The target was an Actinomycetota protein containing a putative pyridoxamine 5'-phosphate oxidase domain. Its binding site consisted mostly of loops, bordered by a helix and a strand, and the binder was a 116-residue nanobody.

Target sequence: MGIAPLSIPVEPHDIGQQLHDRPFSYLITVCDGRSHVVALVPEVDGAVLRFVSTGKTSRRDVEANPFVTVVWPPSETSEYSLIADGRATVNGEGLSIVVGRAVLHRPA

Starting nanobody: EVQLVESGGGLVQAGGSLRLSCAASGSIGRILKAGWYRQAPGKQRVVVASILGSGTASYSNSVKGRFTISRDNAKNTVYLQMNSLKPEDTAVYYCWLFSSSQELYWGQGTQVTVSS

Predicted starting complex, target first:
Amino acid sequence: MGIAPLSIPVEPHDIGQQLHDRPFSYLITVCDGRSHVVALVPEVDGAVLRFVSTGKTSRRDVEANPFVTVVWPPSETSEYSLIADGRATVNGEGLSIVVGRAVLHRPA
Amino acid sequence: EVQLVESGGGLVQAGGSLRLSCAASGSIGRILKAGWYRQAPGKQRVVVASILGSGTASYSNSVKGRFTISRDNAKNTVYLQMNSLKPEDTAVYYCWLFSSSQELYWGQGTQVTVSS
């Protein structure tokens, strides 16, 4: 095998299989062309990510724009990041995200 | 600088047990997620187990049913109970921990050697 792929699709329902060794994620929310990025750890249930608690800015952004991205950086066992795009709903002090698309990605 | 300190490694006969501990050298807040990976000589690093601060644990297929990860949130310590050890479990075991202070901490590793 020559060069490993830059990107490998991951079925949204299978994202939990990629997360055992990833310590944290970045949650990215966007409102009015401005991004907000925070390091958090979600719970995972199939294609659903649950952040039990987030800051006010993340929740406010989601109320205005529900499309979010979650990125898990490379780990000690993988050179790939996992990138998940989904639709978020505010749930109490946190967010629930239904993932629509996920990919493993590495630098070129 | 805060570091994680692993302990509990050593030499054990096949079929035996060891309990690894991983404790922070200073104040870290509370554990949001922690885990263990291992590396045998000449091999790639592989996942062993991870645990969320809530207590939800995950295991690699090679250790399911034999290893148990746990944590003590009051002591900010993570444990790996390793039962029914096999020679294939011989490796350096590394812990890691992500804390409520949004800091990621790494251990220096502890050797586990399982003789036949």
């Amino acid at each position: 095998m020559g060069i490993a792929p830059l990107s490998i699709p991951v079925e949204p329902h299978d994202i939990g299989q990629q997360l055992h060794d990833r310590p944290f994620s970045y949650l990215i929310t966007v409102c009015d062309g401005r991004s907000h990025v925070v390091a958090l750890v979600p719970e995972v249930d199939g294609a659903v990510l649950r952040f039990v608690s987030t800051g006010k800015t993340s929740r406010r952004d989601v109320e205005a724009n529900p499309f979010v991205t979650v990125v898990w950086p490379p780990s000690e066992t993988s050179e790939y990041s996992l990138i998940a795009d989904g639709r978020a709903t505010v749930n109490g002090e946190g967010l629930s995200i239904v993932v629509g698309r996920a990919v493993l990605h590495r630098p070129a | 600088e805060v570091q994680l300190v692993e302990s509990g490694g050593g030499l054990v006969q096949a079929g035996g047990s060891l309990r690894l501990s991983c404790a922070a050298s200073g104040s870290i807040g509370r554990i949001l997620k922690a885990g263990w990976y291992r590396q045998a000589p000449g091999k790639q690093r592989v996942v062993v187990a991870s645990i969320l601060g809530s207590g939800t644990a995950s295991y690699s297929n090679s250790v399911k049913g034999r290893f148990t990860i746990s944590r003590d949130n009051a002591k900010n310590t993570v444990y790996l109970q390793m039962n029914s050890l096999k020679p294939e479990d011989t490796a350096v075991y590394y812990c890691w921990l992500f804390s409520s202070s949004q800091e990621l901490y790494w251990g220096q590793g502890t050797q586990v050697t399982v003789s036949s």

Every structure and outcome here was computed, and none was confirmed by experiment. Numbering runs sequentially along each chain, without an antibody scheme.

In the starting model, the binder's Lys33, Trp96, Phe98 and Leu104 gathered around target Pro23. Binder Ser50 and Ser58 met target His20, while framework Arg45 formed a salt bridge with target Glu76. Each design added substitutions to the best binder so far, called the incumbent.

## Design 1

Once L32M and S58Q were introduced, predicted binding strengthened. In CDR2, Ser58 had hydrogen-bonded to target His20. The longer glutamine still rested against that histidine but reached the backbone of target Gly16. Met32 in CDR1, like the leucine, only grazed target Val41. Either substitution could have been responsible, and both were carried forward.

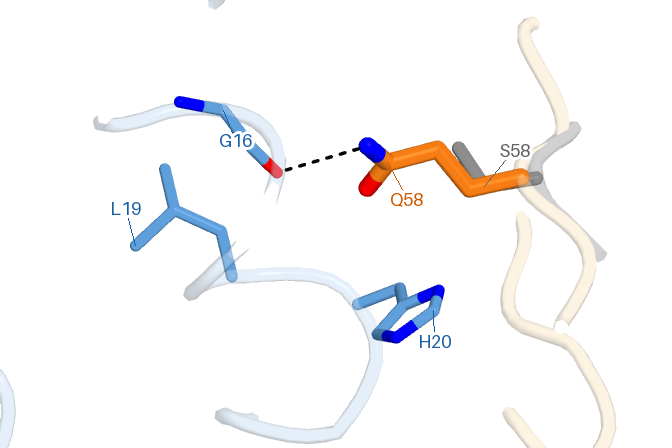
S58Q beside target Gly16 and His20, with the old side chain in gray, the new one in orange and target residues in blue. Only one of the repeated predictions is pictured each time, with dashes for its possible hydrogen bonds; the text goes by what most predictions agree on, which may be fewer bonds.

## Design 2

The M32S, Q58S and Q102N variant was predicted to bind far worse than the incumbent. It had no reliable pose, so its contacts were unknown. Gln102 in CDR3 had hydrogen-bonded to the backbone of target Ala39, which the shorter asparagine may have failed to reach.

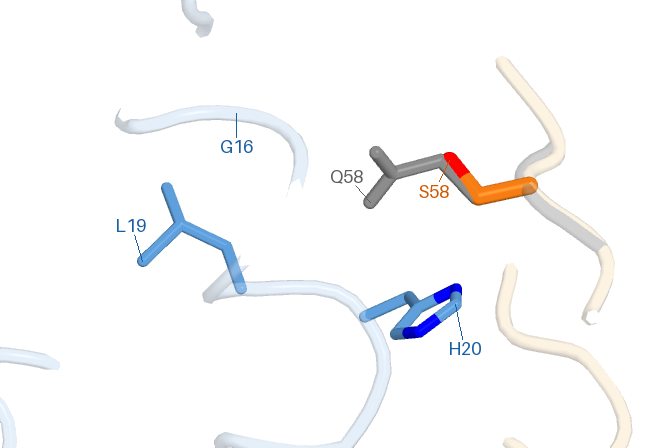
Q58S overlaid on the earlier pose, near target Gly16 and His20.

## Design 3

Q58T with F98Y left the incumbent with a large predicted advantage, and the variant could not be placed confidently. Phe98 in CDR3 had nestled against target Pro23, Phe24 and Val41. Tyrosine adds a hydroxyl that may be costly to bury in such a nonpolar patch, though Thr58 could also have contributed.

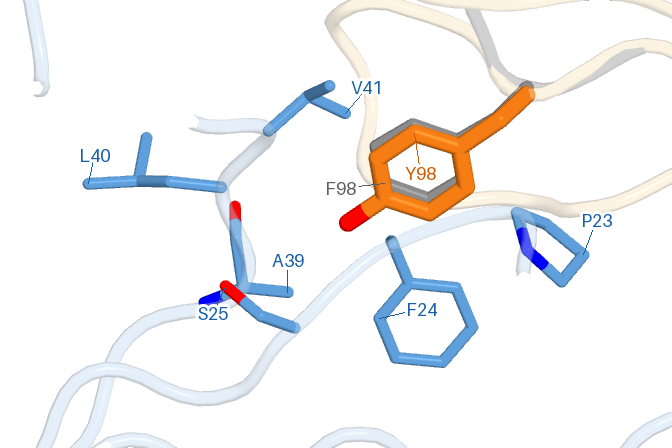
F98Y on the earlier pose, among target Pro23, Phe24 and Val41.

## Design 4

The M32V, K33V and Q102V variant was modelled as a far weaker binder, with no dependable pose. Lys33 in CDR1 had hydrogen-bonded to the target backbone at Leu19 and Arg22. A valine side chain could replace neither those bonds nor the one from binder Gln102.

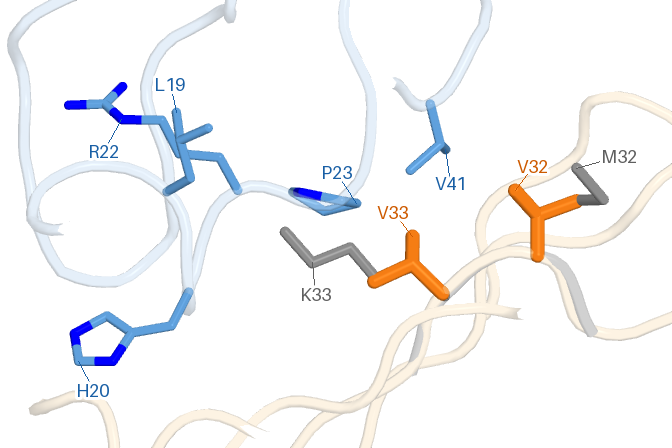
K33V and M32V on the earlier pose, near target Leu19, Arg22 and Val41.

## Design 5

With G53S, Q58L and E103R, the predicted interaction weakened. Leu58 still touched target His20 but lost the bond to target Gly16, and binder Ser50 stopped packing against the histidine. Binder positions 53 and 103 made no steady contact before or after, so the cause remained unclear.

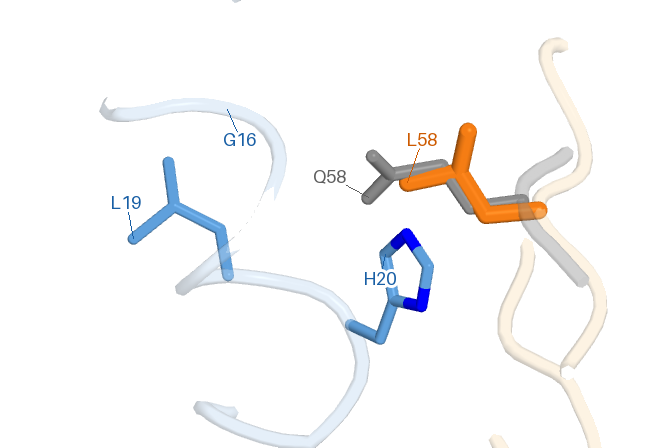
Q58L beside target Gly16 and His20.

## Design 6

The S50T and S54L variant was judged worse in computed binding. Thr50 in CDR2 gained a second hydrogen bond to target His20, while binder Gln58 lost its bond to target Gly16. Leu54, like the serine, merely brushed target Glu43. A greasy side chain may have been a poor neighbour for that carboxylate.

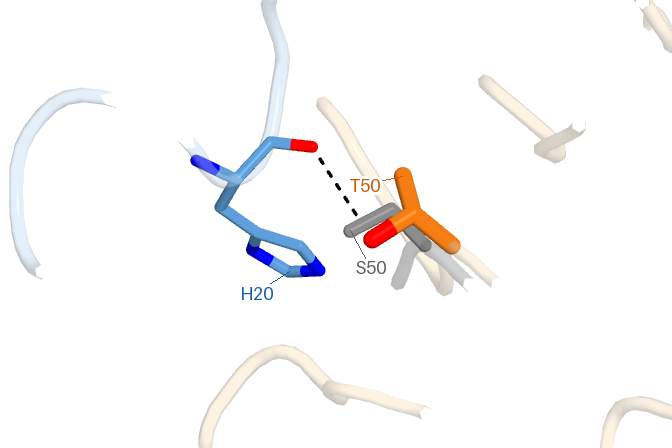
S50T beside target His20.

## Design 7

S50T with Y59N came out roughly tied in predicted binding, and the incumbent stayed. Thr50 kept the bond to the backbone of target His20, while Asn59 lost the tyrosine's faint contact with that residue. The bond to target Gly16 vanished again, suggesting that it was dispensable and that Leu54 was the likelier problem in design 6.

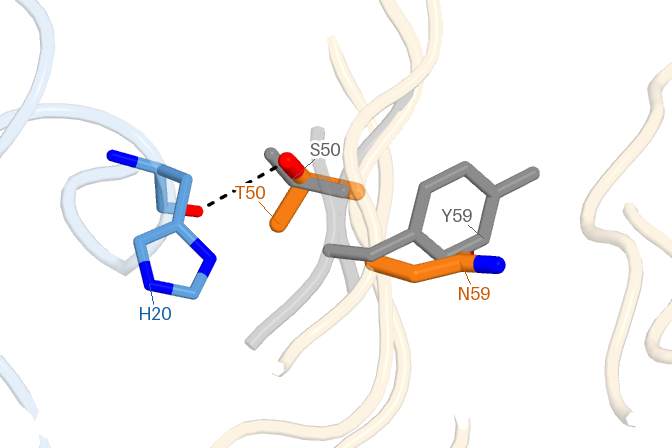
S50T and Y59N near target His20.

## Design 8

The Y59R and F98L variant was predicted to be a far weaker binder, and its placement was uncertain. Binder Tyr59 had hardly touched the target, so suspicion fell on the loss of Phe98, whose broad ring covered more surface than leucine could.

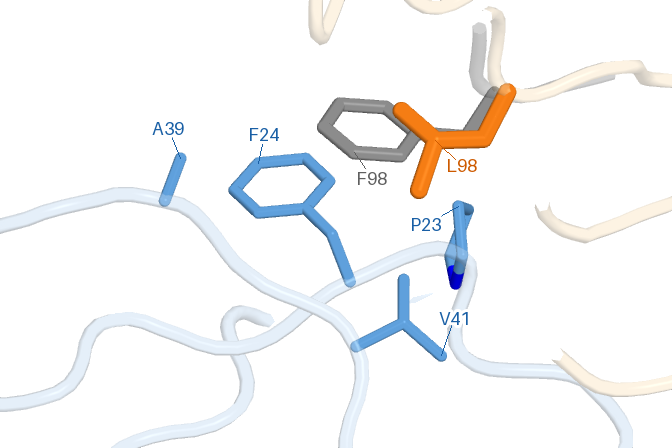
F98L on the earlier pose, facing target Pro23, Phe24 and Val41.

## Design 9

Once K33F, S50H and F98I went in, modelled binding fell sharply and no clear pose emerged. Together they removed the binder's backbone-bonding lysine amine, put a ring where a small serine had met target His20, and took the aromatic ring off the nonpolar patch. Any of these could have hurt.

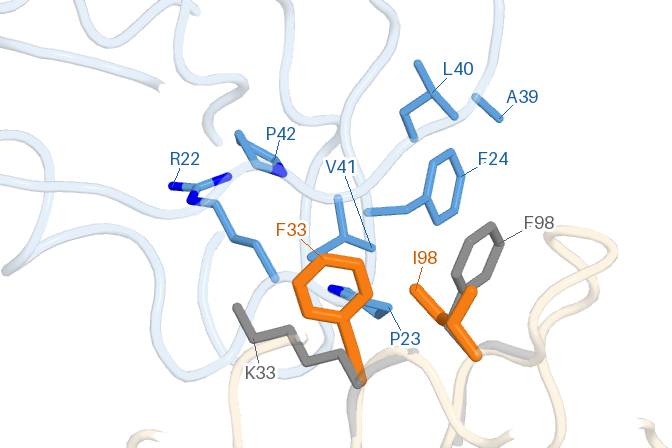
K33F and F98I on the earlier pose, around target Pro23, Phe24 and Val41.

## Design 10

The F98L and Q102F variant was judged far worse in predicted binding. Leu98 kept target Pro23 but lost target Phe24 and Val41. Phe102 settled against those two and target Ala39 and Leu40, at the price of the glutamine's backbone hydrogen bond. New nonpolar contact apparently could not make up for the original arrangement.

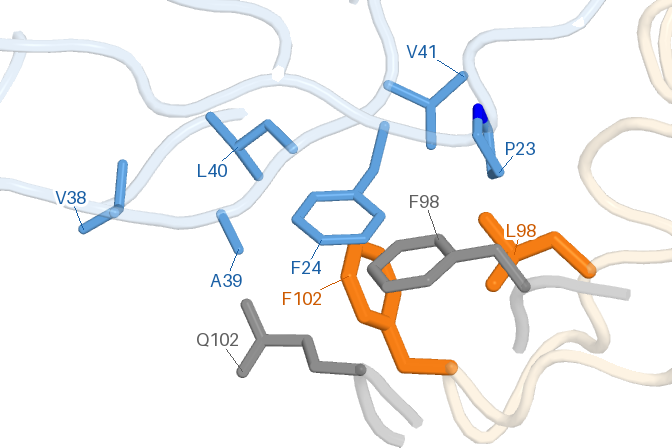
F98L and Q102F beside target Pro23, Phe24, Ala39 and Val41.

## Design 11

Against L52N, Q58L and F98Y, the prediction heavily favored the incumbent, and the variant lacked a trustworthy pose. Binder Leu52 had only skimmed target Val41 and Glu43. A second setback involving Tyr98 added to the case against its hydroxyl without isolating it.

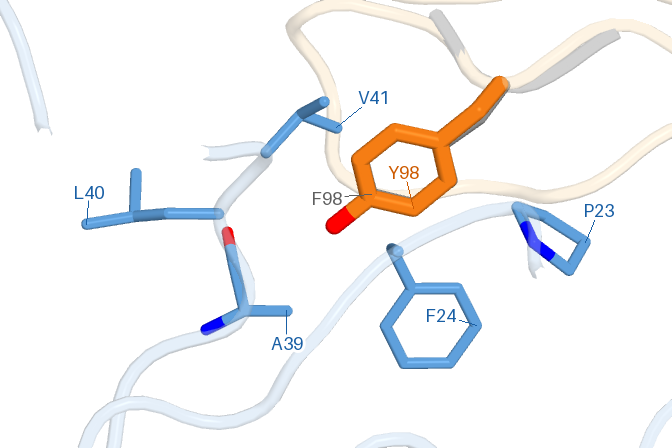
F98Y on the earlier pose, near target Phe24, Ala39 and Val41.

## Design 12

The S54N, F98R and L104V variant was computed to be a much weaker binder, with no settled pose. Arginine would have brought a charge into the nonpolar patch, while valine shortened a CDR3 side chain that had leaned on target Pro23.

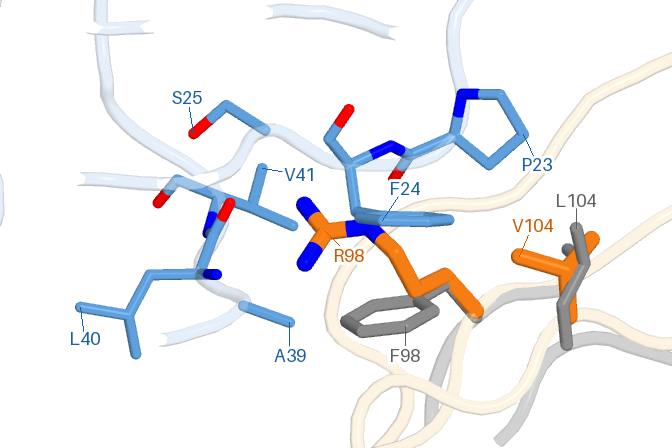
F98R and L104V on the earlier pose, by target Pro23 and Phe24.

## Design 13

With K33D, S50H and Q58H, predicted binding dropped steeply and the pose became unreliable. Backbone carbonyls accept hydrogen bonds from lysine but would tend to repel aspartate. The two new rings may also have crowded target His20.

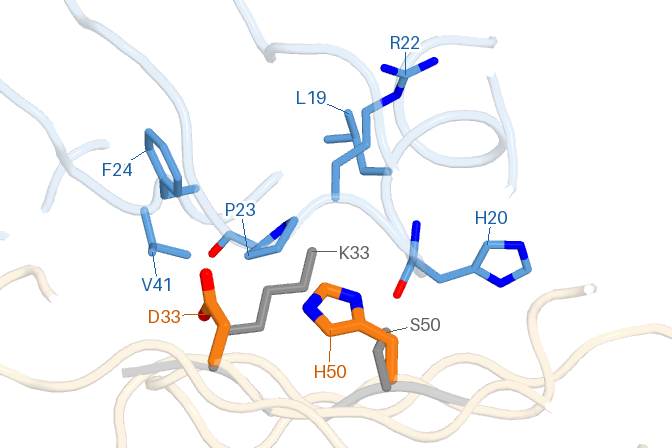
K33D and S50H on the earlier pose, near target Leu19, His20 and Arg22.

## Design 14

The K33H and L104F variant fared far worse in modelled binding and could not be positioned reliably. Histidine can donate hydrogen bonds but probably lacked lysine's reach to the target backbone. Phenylalanine may also have been too bulky beside target Pro23.

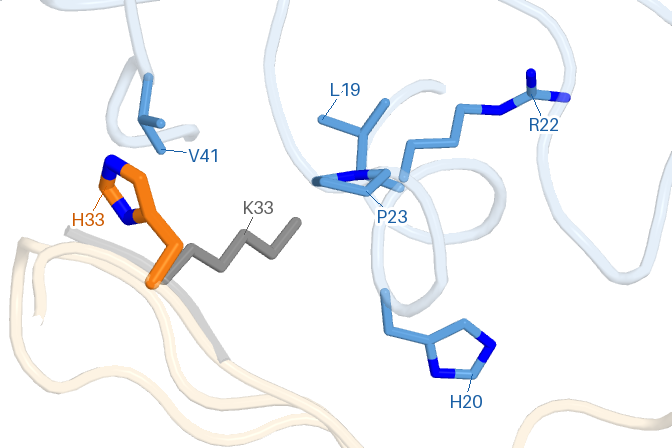
K33H on the earlier pose, near target Leu19, Arg22 and Pro23.

## Design 15

K33L with Q58H left the incumbent far ahead in predicted binding and gave no convincing pose. Leucine could in principle mimic the lysine's carbon chain against target Pro23 and Val41, so the missing amine was a plausible cause, as was the accompanying histidine.

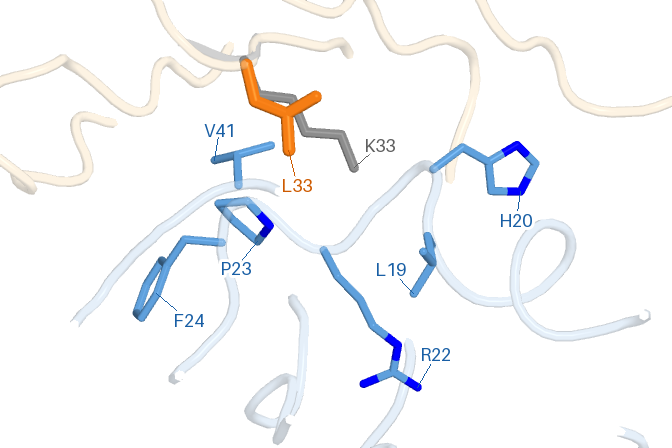
K33L on the earlier pose, by target Arg22, Pro23 and Val41.

## Design 16

The R30S, Q58Y and S101D variant was predicted to be a stronger binder and became the incumbent. Tyr58 gave up the bond to target Gly16 but lay against target His20, a reasonable partner for an aromatic ring. Binder Val47 shifted from that histidine to target Thr77. Binder positions 30 and 101 made no steady contact before or after, but the more negative charge could have mattered, so tyrosine could not take sole credit.

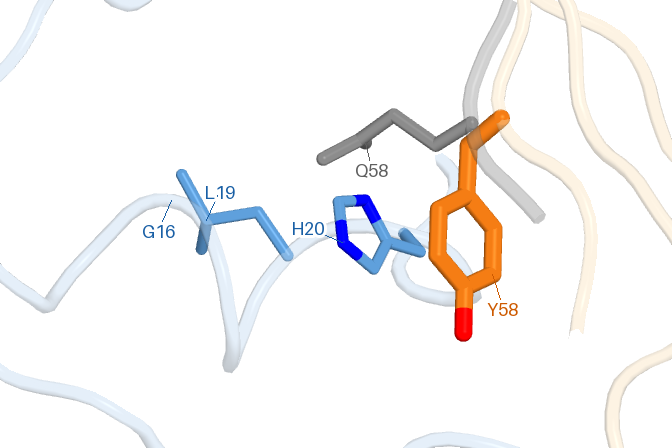
Q58Y beside target Gly16, Leu19 and His20.

## Design 17

Once K33R, Y58H and F98W were introduced, the predicted interaction weakened greatly, leaving no reliable pose. Arg33 kept the positive charge and Trp98 stayed aromatic, but both were larger than the residues they replaced. Shape may have mattered as much as chemical class around target Pro23, although binder Tyr58 was lost too.

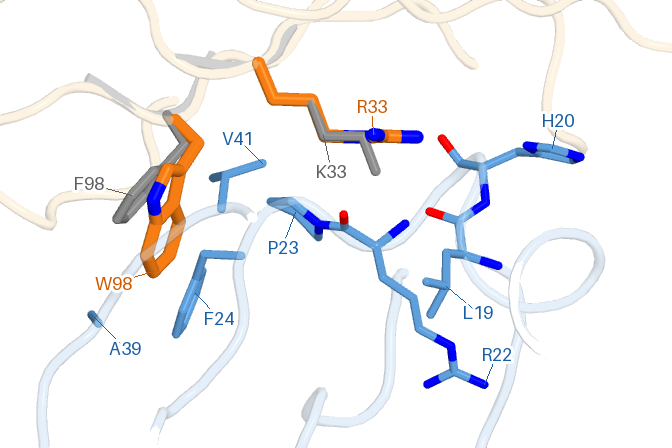
K33R and F98W on the earlier pose, around target Arg22, Pro23 and Phe24.

## Design 18

The S54K and Y59S variant was judged better in predicted binding, and both substitutions were kept. In the incumbent, Ser54 in CDR2 had hydrogen-bonded to target Glu43. Lysine lay against that glutamate and formed a salt bridge with it. This charge pairing was the likelier source of the gain, since binder position 59 made no steady contact in either form.

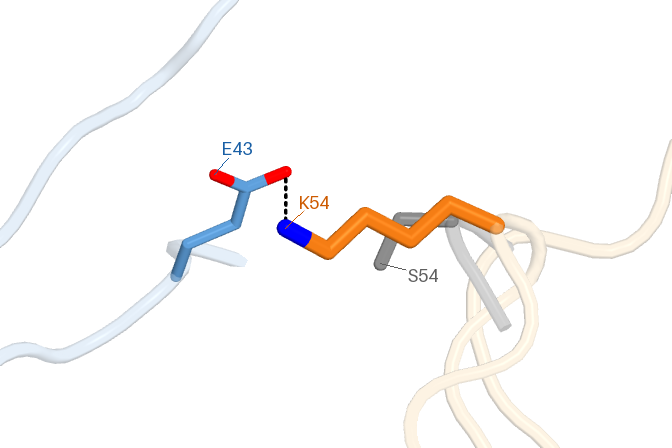
S54K beside target Glu43.

## Design 19

K54H with L104S gave the incumbent a wide predicted advantage, and the variant's pose was uncertain. Histidine, usually uncharged, was unlikely to preserve the salt bridge to target Glu43, and serine offered little of leucine's nonpolar surface to target Pro23.

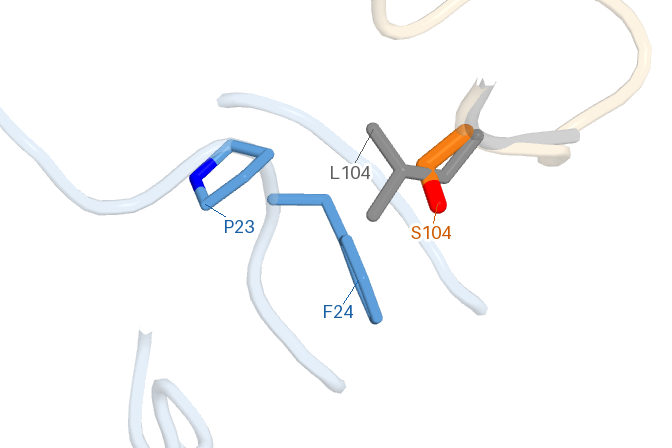
L104S on the earlier pose, near target Pro23 and Phe24.

## What the predictions favored

Design 18 was the overall best. It carried R30S, L32M, S54K, S58Y, Y59S and S101D, had a confidently modelled interface, and was predicted to bind far better than the starting nanobody.

Final nanobody: EVQLVESGGGLVQAGGSLRLSCAASGSIGSIMKAGWYRQAPGKQRVVVASILGKGTAYSSNSVKGRFTISRDNAKNTVYLQMNSLKPEDTAVYYCWLFSSDQELYWGQGTQVTVSS

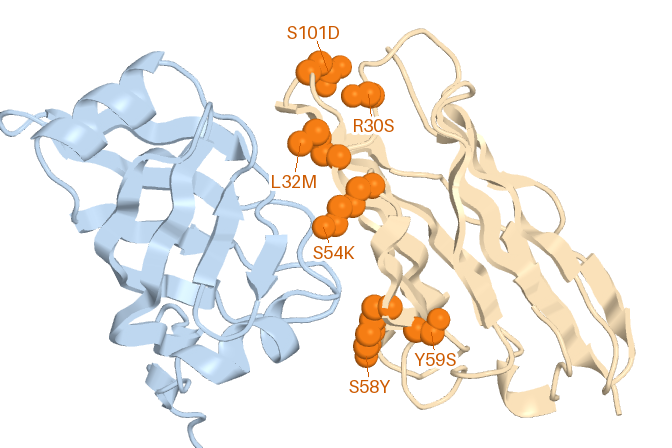
The final complex, with the target in pale blue, the binder in pale orange and side chains that differ from the start as orange spheres.

The predictions favored a close nonpolar fit at the centre, with binder Phe98 across target Pro23, Phe24, Ala39 and Val41, and binder Trp96 and Leu104 against the proline. Binder Lys33 and Gln102 supplied long hydrogen-bonding side chains for the target's exposed backbone. Every design that altered binder position 33, 98, 102 or 104 was predicted to be far worse, although none of those substitutions was tested alone.

Around that centre, the favored binder offered a small hydroxyl residue at 50 and tyrosine at 58 to target His20, and lysine at 54 to target Glu43. Its framework Tyr37, Arg45 and Trp106, never varied, met target Glu76. The predictions argued for matching charge and shape at the rim, and against putting a greasy residue at binder position 54, replacing Lys33, or making Phe98 smaller, larger or more polar.